The target is an NAD(P)-binding domain-containing protein from leotiomyceta, and the chain modelled here may be only one domain of it: MSSIQKVALFGKGFLGSAVLEHLVNAGFTVTVFTRSRDSLQGIPAGVNVAEVDYSSVESLEIALRGHDAVVSTLAPLAIPFQKPAIDASILAGVRRFIPADFGALTVDPRAHELPNHGRVLDIQQYLREKASCGELEYTLFAVGPFLDNVLSKPFALNYESHTAVIYDDGNHPFSTTSVDTIGKAVAAALKNASATRNRVLRIHDAVLTQQKLLALARKYAAPGVVWMESRVDAEVELASAIERVTTGDLSPPALLAVIRAAVLGGKYKAEYKDVDNEFLGLGFLSDSELEKKFSNP
The binder is a 79-residue minibinder, and this is the sequence it starts from: MTFTKKDMAEELLDALDEDQLKEIIAEFTGKKEIDEDTKKMAKKLLEMLKQMKDGEDEVDDDNKEEVNFFLFFYFFFQF

Backbone model:
Amino acid sequence: MSSIQKVALFGKGFLGSAVLEHLVNAGFTVTVFTRSRDSLQGIPAGVNVAEVDYSSVESLEIALRGHDAVVSTLAPLAIPFQKPAIDASILAGVRRFIPADFGALTVDPRAHELPNHGRVLDIQQYLREKASCGELEYTLFAVGPFLDNVLSKPFALNYESHTAVIYDDGNHPFSTTSVDTIGKAVAAALKNASATRNRVLRIHDAVLTQQKLLALARKYAAPGVVWMESRVDAEVELASAIERVTTGDLSPPALLAVIRAAVLGGKYKAEYKDVDNEFLGLGFLSDSELEKKFSNP
Amino acid sequence: MTFTKKDMAEELLDALDEDQLKEIIAEFTGKKEIDEDTKKMAKKLLEMLKQMKDGEDEVDDDNKEEVNFFLFFYFFFQF
Repeated sequence: MSSIQKVALFGKGFLGSAVLEHLVNAGFTVTVFTRSRDSLQGIPAGVNVAEVDYSSVESLEIALRGHDAVVSTLAPLAIPFQKPAIDASILAGVRRFIPADFGALTVDPRAHELPNHGRVLDIQQYLREKASCGELEYTLFAVGPFLDNVLSKPFALNYESHTAVIYDDGNHPFSTTSVDTIGKAVAAALKNASATRNRVLRIHDAVLTQQKLLALARKYAAPGVVWMESRVDAEVELASAIERVTTGDLSPPALLAVIRAAVLGGKYKAEYKDVDNEFLGLGFLSDSELEKKFSNP
Repeated sequence: MTFTKKDMAEELLDALDEDQLKEIIAEFTGKKEIDEDTKKMAKKLLEMLKQMKDGEDEVDDDNKEEVNFFLFFYFFFQF
């Protein structure tokens, strides 16, 4: 009996809420981990709660006893601080650890040149080392930027100002996945624990470009709204953005320029040519479904 | 279903403690150790996140860049 049944879920935020829903619907026994019970809302009947200190191996180990798997959906800023949770999972006898990664380029070796990527790679390396000696299994998910953010935040387009900074001709493809699809993928991966052991799973709802998004935004723009575009050379912009950050400009515009240029600029494997969607029982977002997100937002 | 600044603040407060904020701030300000300026900034940012979580959208003008700084960190680790 090596099936996964009891799952510790770290965090119930934007991604965590979607993962919780799909874990419960798939029949797992779930414990939501949190720093404070008072901050939690909307916990379904039958879902347990554990109050923990994520920096304390002792706190985590005690709460993790009897769990088969950990799924961490902690906020991206916390990704570099996962070693205590990994250590506690080993001590508690947890079988599978799914780290808070869920990134776009964290599995592309060339992305090591990006600021802060080294800390994410350190966590991945740590998990690989623990897996190589049989102490803990892992599964990593590469998902692209969250589709939810691509459609609402100033990333590929700026929906508030109706502007777009287009990298080259705006046809560099990138993979993107909604948090709902990520939740389905996590549940499916844990249901097929043997086949997903010590793997990187790449998924997406769609492959998009800035031009495809801009065409839809223009098609459904309110009367009188005119979308304005400007263009940048992707290679030049990426190099400039990295140099600004590495020479000390940590302002939000400088750091965001790195992220946008890295995902939208065409240099890295932002489009996954081979995905695990079929294996995980996931479909794709059709052009019709994507269009509806613009016509009836 | 709308992901708001309040939702981001709640998620960051659940994921990070003050000591982790100090480490992040020290690293990004180029410091070798956590000094008093770093501790003061971490406490201020923690208080600001708590205000955003409680639905108090009256982040004064002096703190708007710090809010944008944390929103960037939220996006930065997603690529």

The site on the target is mostly greasy, with charge at its edges. L77, A78 and F81 lie at its center, with P76 and P80 beside them, and P252, L255, L256 and I259 form a second nonpolar patch. R35, R119 and K153 supply positive charge. The starting binder covers this surface with its first two helices and a fourth helix rich in aromatics, which runs into a short C-terminal tail. D14 hydrogen-bonds to T34 and R35, while D17 and E27 form salt bridges with R35 and R119. Both the structures and the binding effects described here are computed; plausible as they are, none has been measured.

The Q20->Y variant, with its change on helix 2, is predicted to bind much less strongly, so the starting design stays the reference. In the reference, Q20 hydrogen-bonds to the target's R35 and packs against F81. With tyrosine there, the model settles on no reliable arrangement, so there are no new contacts to read. The larger ring may simply not fit in the space glutamine fills.

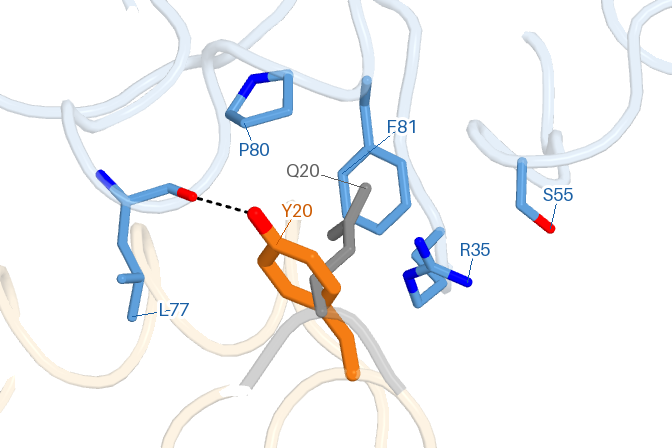
Close-up of Q20->Y, with the old side chain in gray, the new one in orange and target residues including R35, L77 and F81 in blue. Only one of the repeated predictions is pictured each time, with dashes for its possible hydrogen bonds; the text follows the consensus of the predictions, so the two can differ.

The L13->D, D14->T form of the binder, changed at two neighboring positions on helix 1, is predicted to grip the target far less tightly, and the reference is unchanged. L13 has only marginal contact with the target's R35. D14 does much more: it hydrogen-bonds to T34 and to the backbone of R35, and its own backbone also bonds to R35. The altered pair gives no dependable pose. Losing the negative charge of D14 beside R35 is a likely part of the trouble, but the two changes can't be separated.

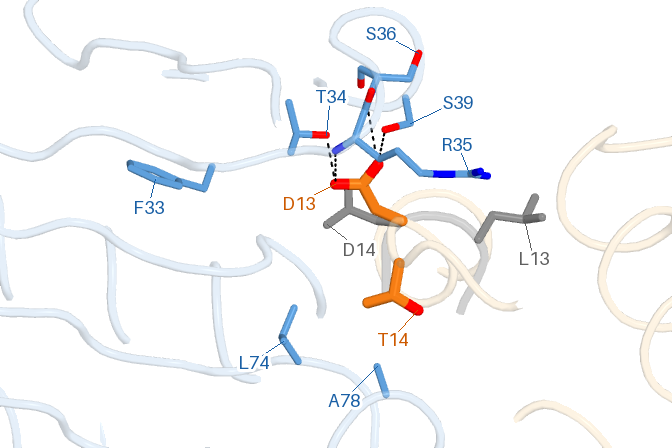
Close-up of L13->D and D14->T beside the target's T34, R35 and L74.

Introducing F72->L and F77->M into helix 4 is predicted to keep the binder's affinity for the target about where it was, and the reference stands. F72 packs on the target's P252 and L256, and L72 loses any steady contact. F77 touches P76, L77, P80, N116 and V120, of which M77 keeps only P76 and N116. Contacts are lost without a predicted penalty, and the model doesn't show what makes up for them.

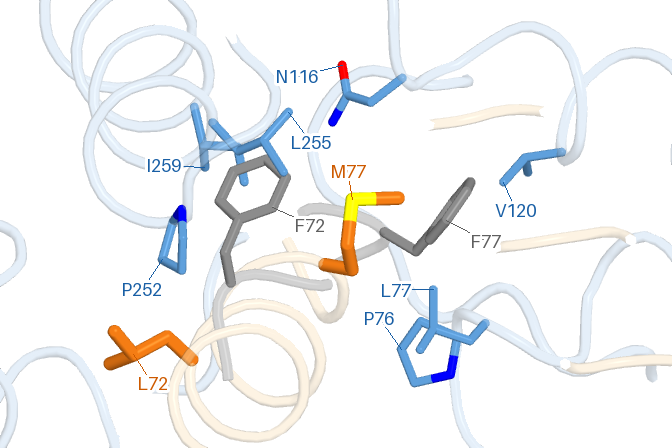
Close-up of F72->L and F77->M, with the target's P76, L77, P252 and L255 among the residues drawn.

The I24->L variant, changed on helix 2, probably binds about as strongly, and it isn't carried forward. I24 packs on the target's L77 and F81, and L24 packs on the same two residues. The likely reason is plain: the side chains are equal in size and equally nonpolar.

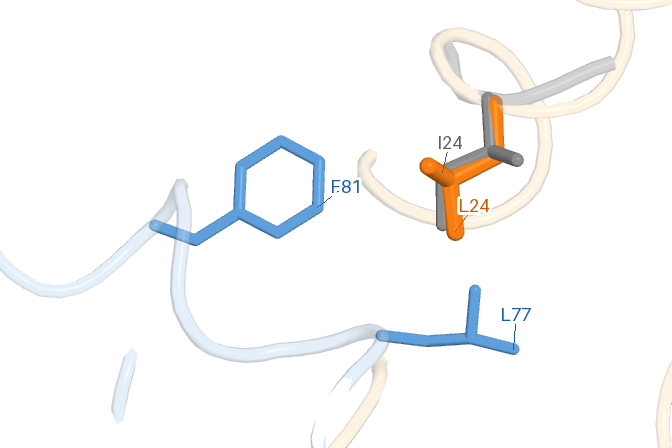
Close-up of I24->L against the target's L77 and F81.

The F69->N, F77->Y form of the binder, with both changes on helix 4, is predicted to grip the target more tightly, and it becomes the new reference. N69 still packs on the target's P252, as F69 did. Y77 holds L77, P80 and V120 but gives up P76 and N116. Nearby, the unchanged F76 gains packing on L255 and a backbone hydrogen bond to N116, while E27 no longer packs on R119. Tyrosine keeps an aromatic ring at position 77, which probably helps preserve the packing, but the gain belongs to the pair.

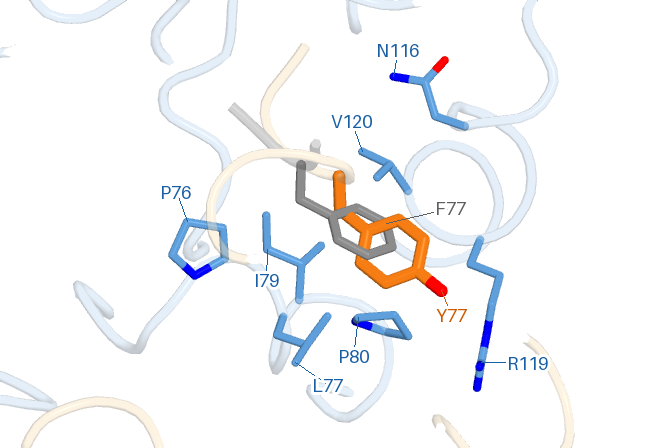
Close-up of F77->Y with the target's P76, L77, P80, N116 and V120.

Introducing Q20->N and I24->M into helix 2 is predicted to lower the binder's affinity for the target sharply, so the reference holds. Here Q20 packs on the target's F81, and I24 packs on both L77 and F81. The variant yields no trustworthy pose, so the new contacts are unknown. Asparagine is shorter than glutamine and may reach F81 less well, though either change could be to blame.

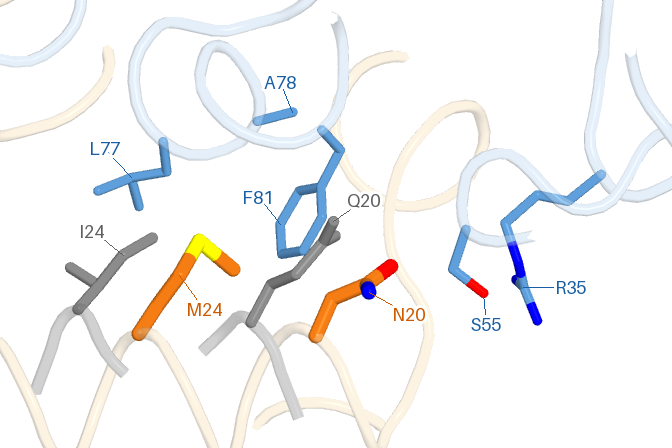
Close-up of Q20->N and I24->M near the target's R35, L77 and F81.

The D17->N variant, changed in the loop between the first two helices, is predicted to bind less strongly, and the reference is kept. D17 sits close to the target's D53, an unfavorable pairing of like charges. N17 removes that charge but makes only marginal contact with R35 and S55. The whole pose also shifts: L12 loses its packing on L77, and backbone hydrogen bonds from F3 to K153 and from A15 to R35 disappear. Those losses may outweigh any relief from repulsion.

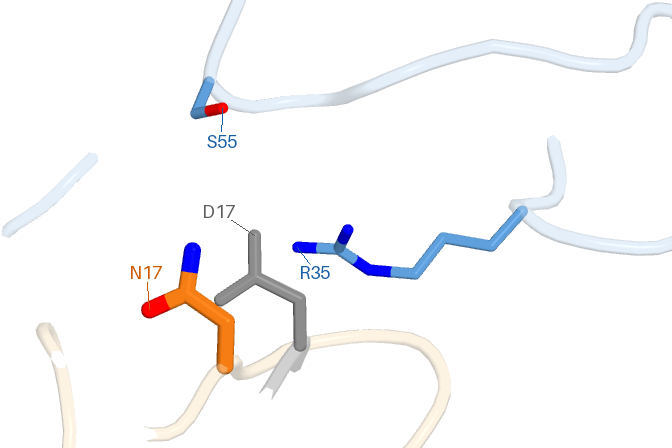
Close-up of D17->N beside the target's R35 and S55.

The Y74->N form of the binder, changed on helix 4, is predicted to grip the target more tightly, and it becomes the reference. Y74 packs on the target's A75 and P76. N74 packs on P76 and L77, and its side chain also hydrogen-bonds to the backbone of L77. That added polar contact is a reasonable explanation for the gain, even though F3 and L12 each lose a contact elsewhere.

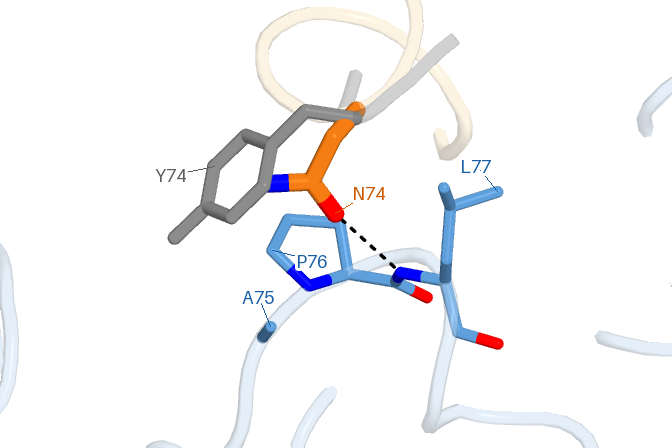
Close-up of Y74->N with the target's A75, P76 and L77.

Introducing F76->T into helix 4 is predicted to lower the binder's affinity for the target by a wide margin, and the reference remains. F76 packs on the target's N149, K153, F155 and L256, whereas T76 only grazes N149 and L256. D17 gains a salt bridge with R35, but that doesn't appear to compensate. Threonine is probably too small to cover the surface that phenylalanine fills.

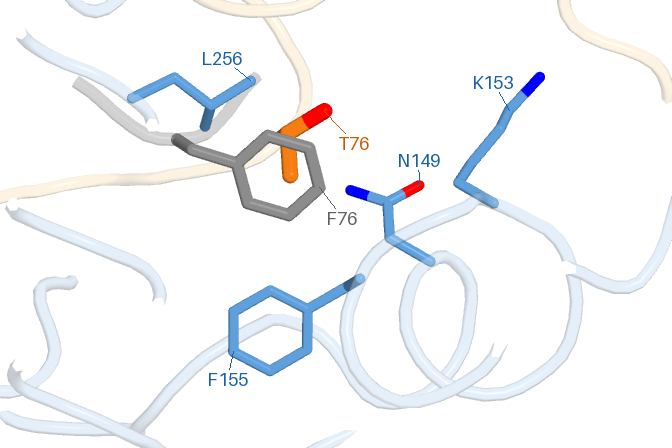
Close-up of F76->T with the target's N149, K153, F155 and L256.

The L16->Q, F73->L variant, changed in the loop after helix 1 and on helix 4, is predicted to bind much less strongly, and the reference is retained. L16 packs on the target's L77, A78 and F81, while F73 covers L77, P252, L255, L256 and I259. The model finds no convincing pose for the variant. Putting a polar glutamine among nonpolar residues is a likely cost, as is shrinking F73, but the pair doesn't show which matters more.

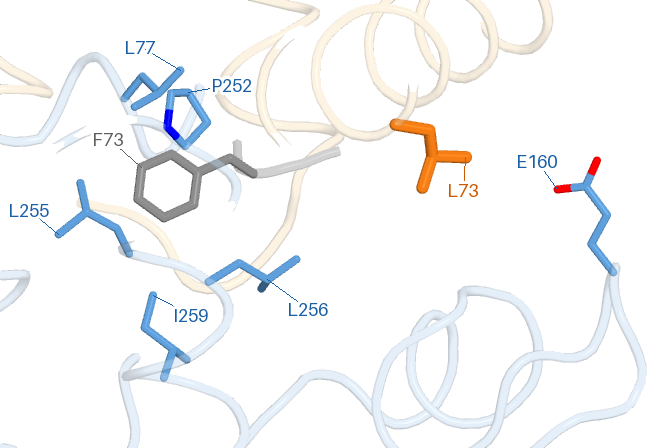
Close-up of F73->L, with the variant laid onto the earlier design's pose, near the target's L77, P252, L255 and I259.

The F75->I form of the binder, changed on helix 4, is predicted to grip the target more tightly, and it is the new reference. F75 packs on the target's N149 and K153, and I75 keeps only K153. Around it, M8 begins to pack on K153, F3 regains its backbone hydrogen bond to K153, and L12 packs on L77 again. The smaller side chain may leave more room for these neighbors, though E11 and N74 each lose a contact.

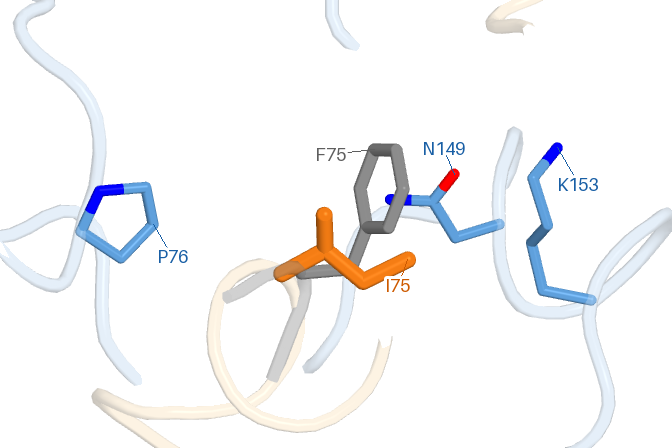
Close-up of F75->I with the target's P76, N149 and K153.

Introducing A15->V on helix 1 and Y77->M on helix 4 is predicted to lower the binder's affinity for the target greatly, so the reference stays. A15 packs on the target's L74 and A75, and its backbone hydrogen-bonds to R35. V15 loses that bond and packs on Y54, L74 and A78. M77 keeps P76 and N116 and adds I259, but loses L77, P80, V120 and the backbone hydrogen bond to N116 that Y77 makes. The bulkier valine may disturb a tight spot, yet the loss can't be assigned to either change.

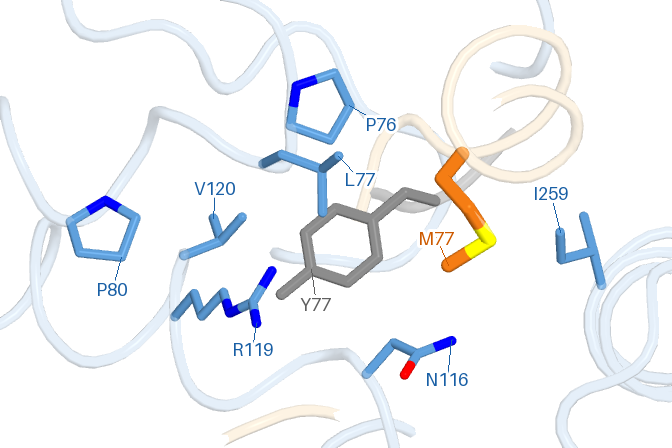
Close-up of Y77->M with the target's P76, L77, P80, N116 and I259.

The D17->N variant, now made in the current reference, probably binds about as strongly, and the reference is unchanged. Both D17 and N17 make only slight contact with the target's R35 and S55. With so little contact to alter, charge at this position probably counts for little in this pose. The effect evidently depends on the rest of the binder, since the same change was predicted to hurt in an earlier one.

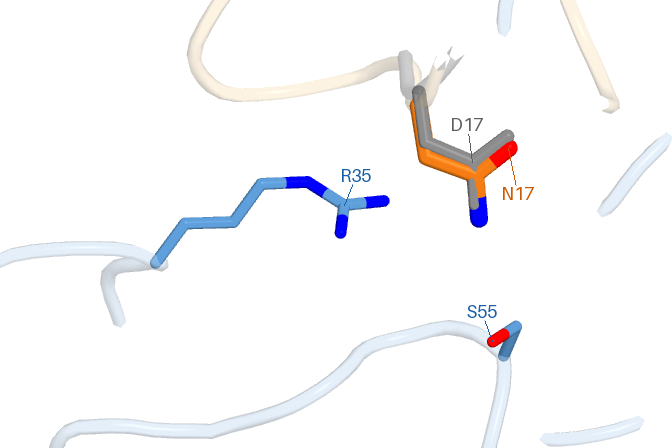
Close-up of D17->N in the later reference, with the target's R35 and S55.

The D37->E, F76->Y form of the binder, changed on helices 3 and 4, is predicted to grip the target about as tightly, and it doesn't replace the reference. Position 37 has no steady contact with the target before or after. F76 packs on N149, K153, F155 and L256; Y76 keeps all but K153, and its side chain hydrogen-bonds to the backbone of P154. The retained aromatic ring probably accounts for most of the similarity.

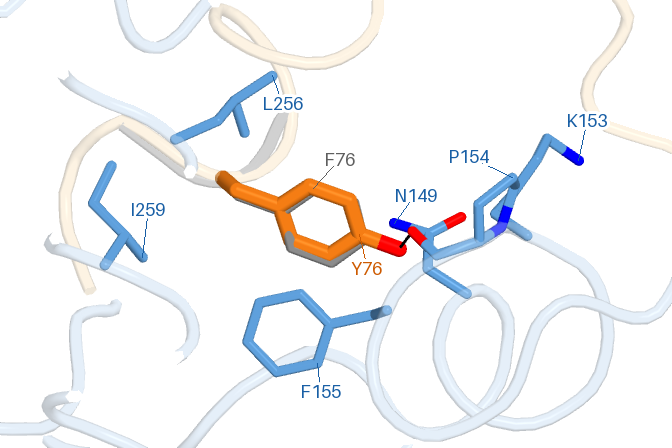
Close-up of F76->Y with the target's N149, K153, P154, F155 and L256.

The best design is therefore the reference carrying F69->N, Y74->N, F75->I and F77->Y, which is predicted to bind far more strongly than the starting binder: MTFTKKDMAEELLDALDEDQLKEIIAEFTGKKEIDEDTKKMAKKLLEMLKQMKDGEDEVDDDNKEEVNNFLFFNIFYQF

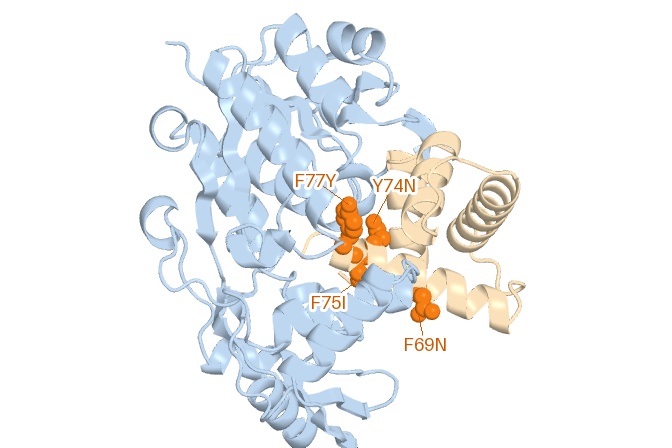
The whole final complex, with the target in pale blue, the binder in pale orange and the side chains that differ from the start as orange spheres.

Taken together, the predictions favor a binder that covers the nonpolar center of this target and places polar groups selectively around it. Helix 4 carries much of the interface. Position 76 wants a large aromatic: phenylalanine and tyrosine look equivalent, while threonine is much worse. Position 74 favors asparagine, which can reach the backbone of L77, and position 75 favors isoleucine over phenylalanine. Tyrosine suits position 77, though it was tested only alongside another change, and methionine there looked harmless in one pairing and was part of a poor one in another.

On helix 2, position 24 wants a branched nonpolar side chain facing L77 and F81, with isoleucine and leucine interchangeable. Q20 is best left alone: tyrosine is strongly disfavored, and asparagine appeared only in a pair that fared badly. Keeping D14 near R35, a small alanine at position 15, and nonpolar side chains at positions 16 and 73 is also prudent, although the evidence for each comes from paired changes. D17 offers little to gain, since asparagine there was neutral at best. The main things to avoid are shrinking the aromatic at position 76 and forcing bulk into position 20.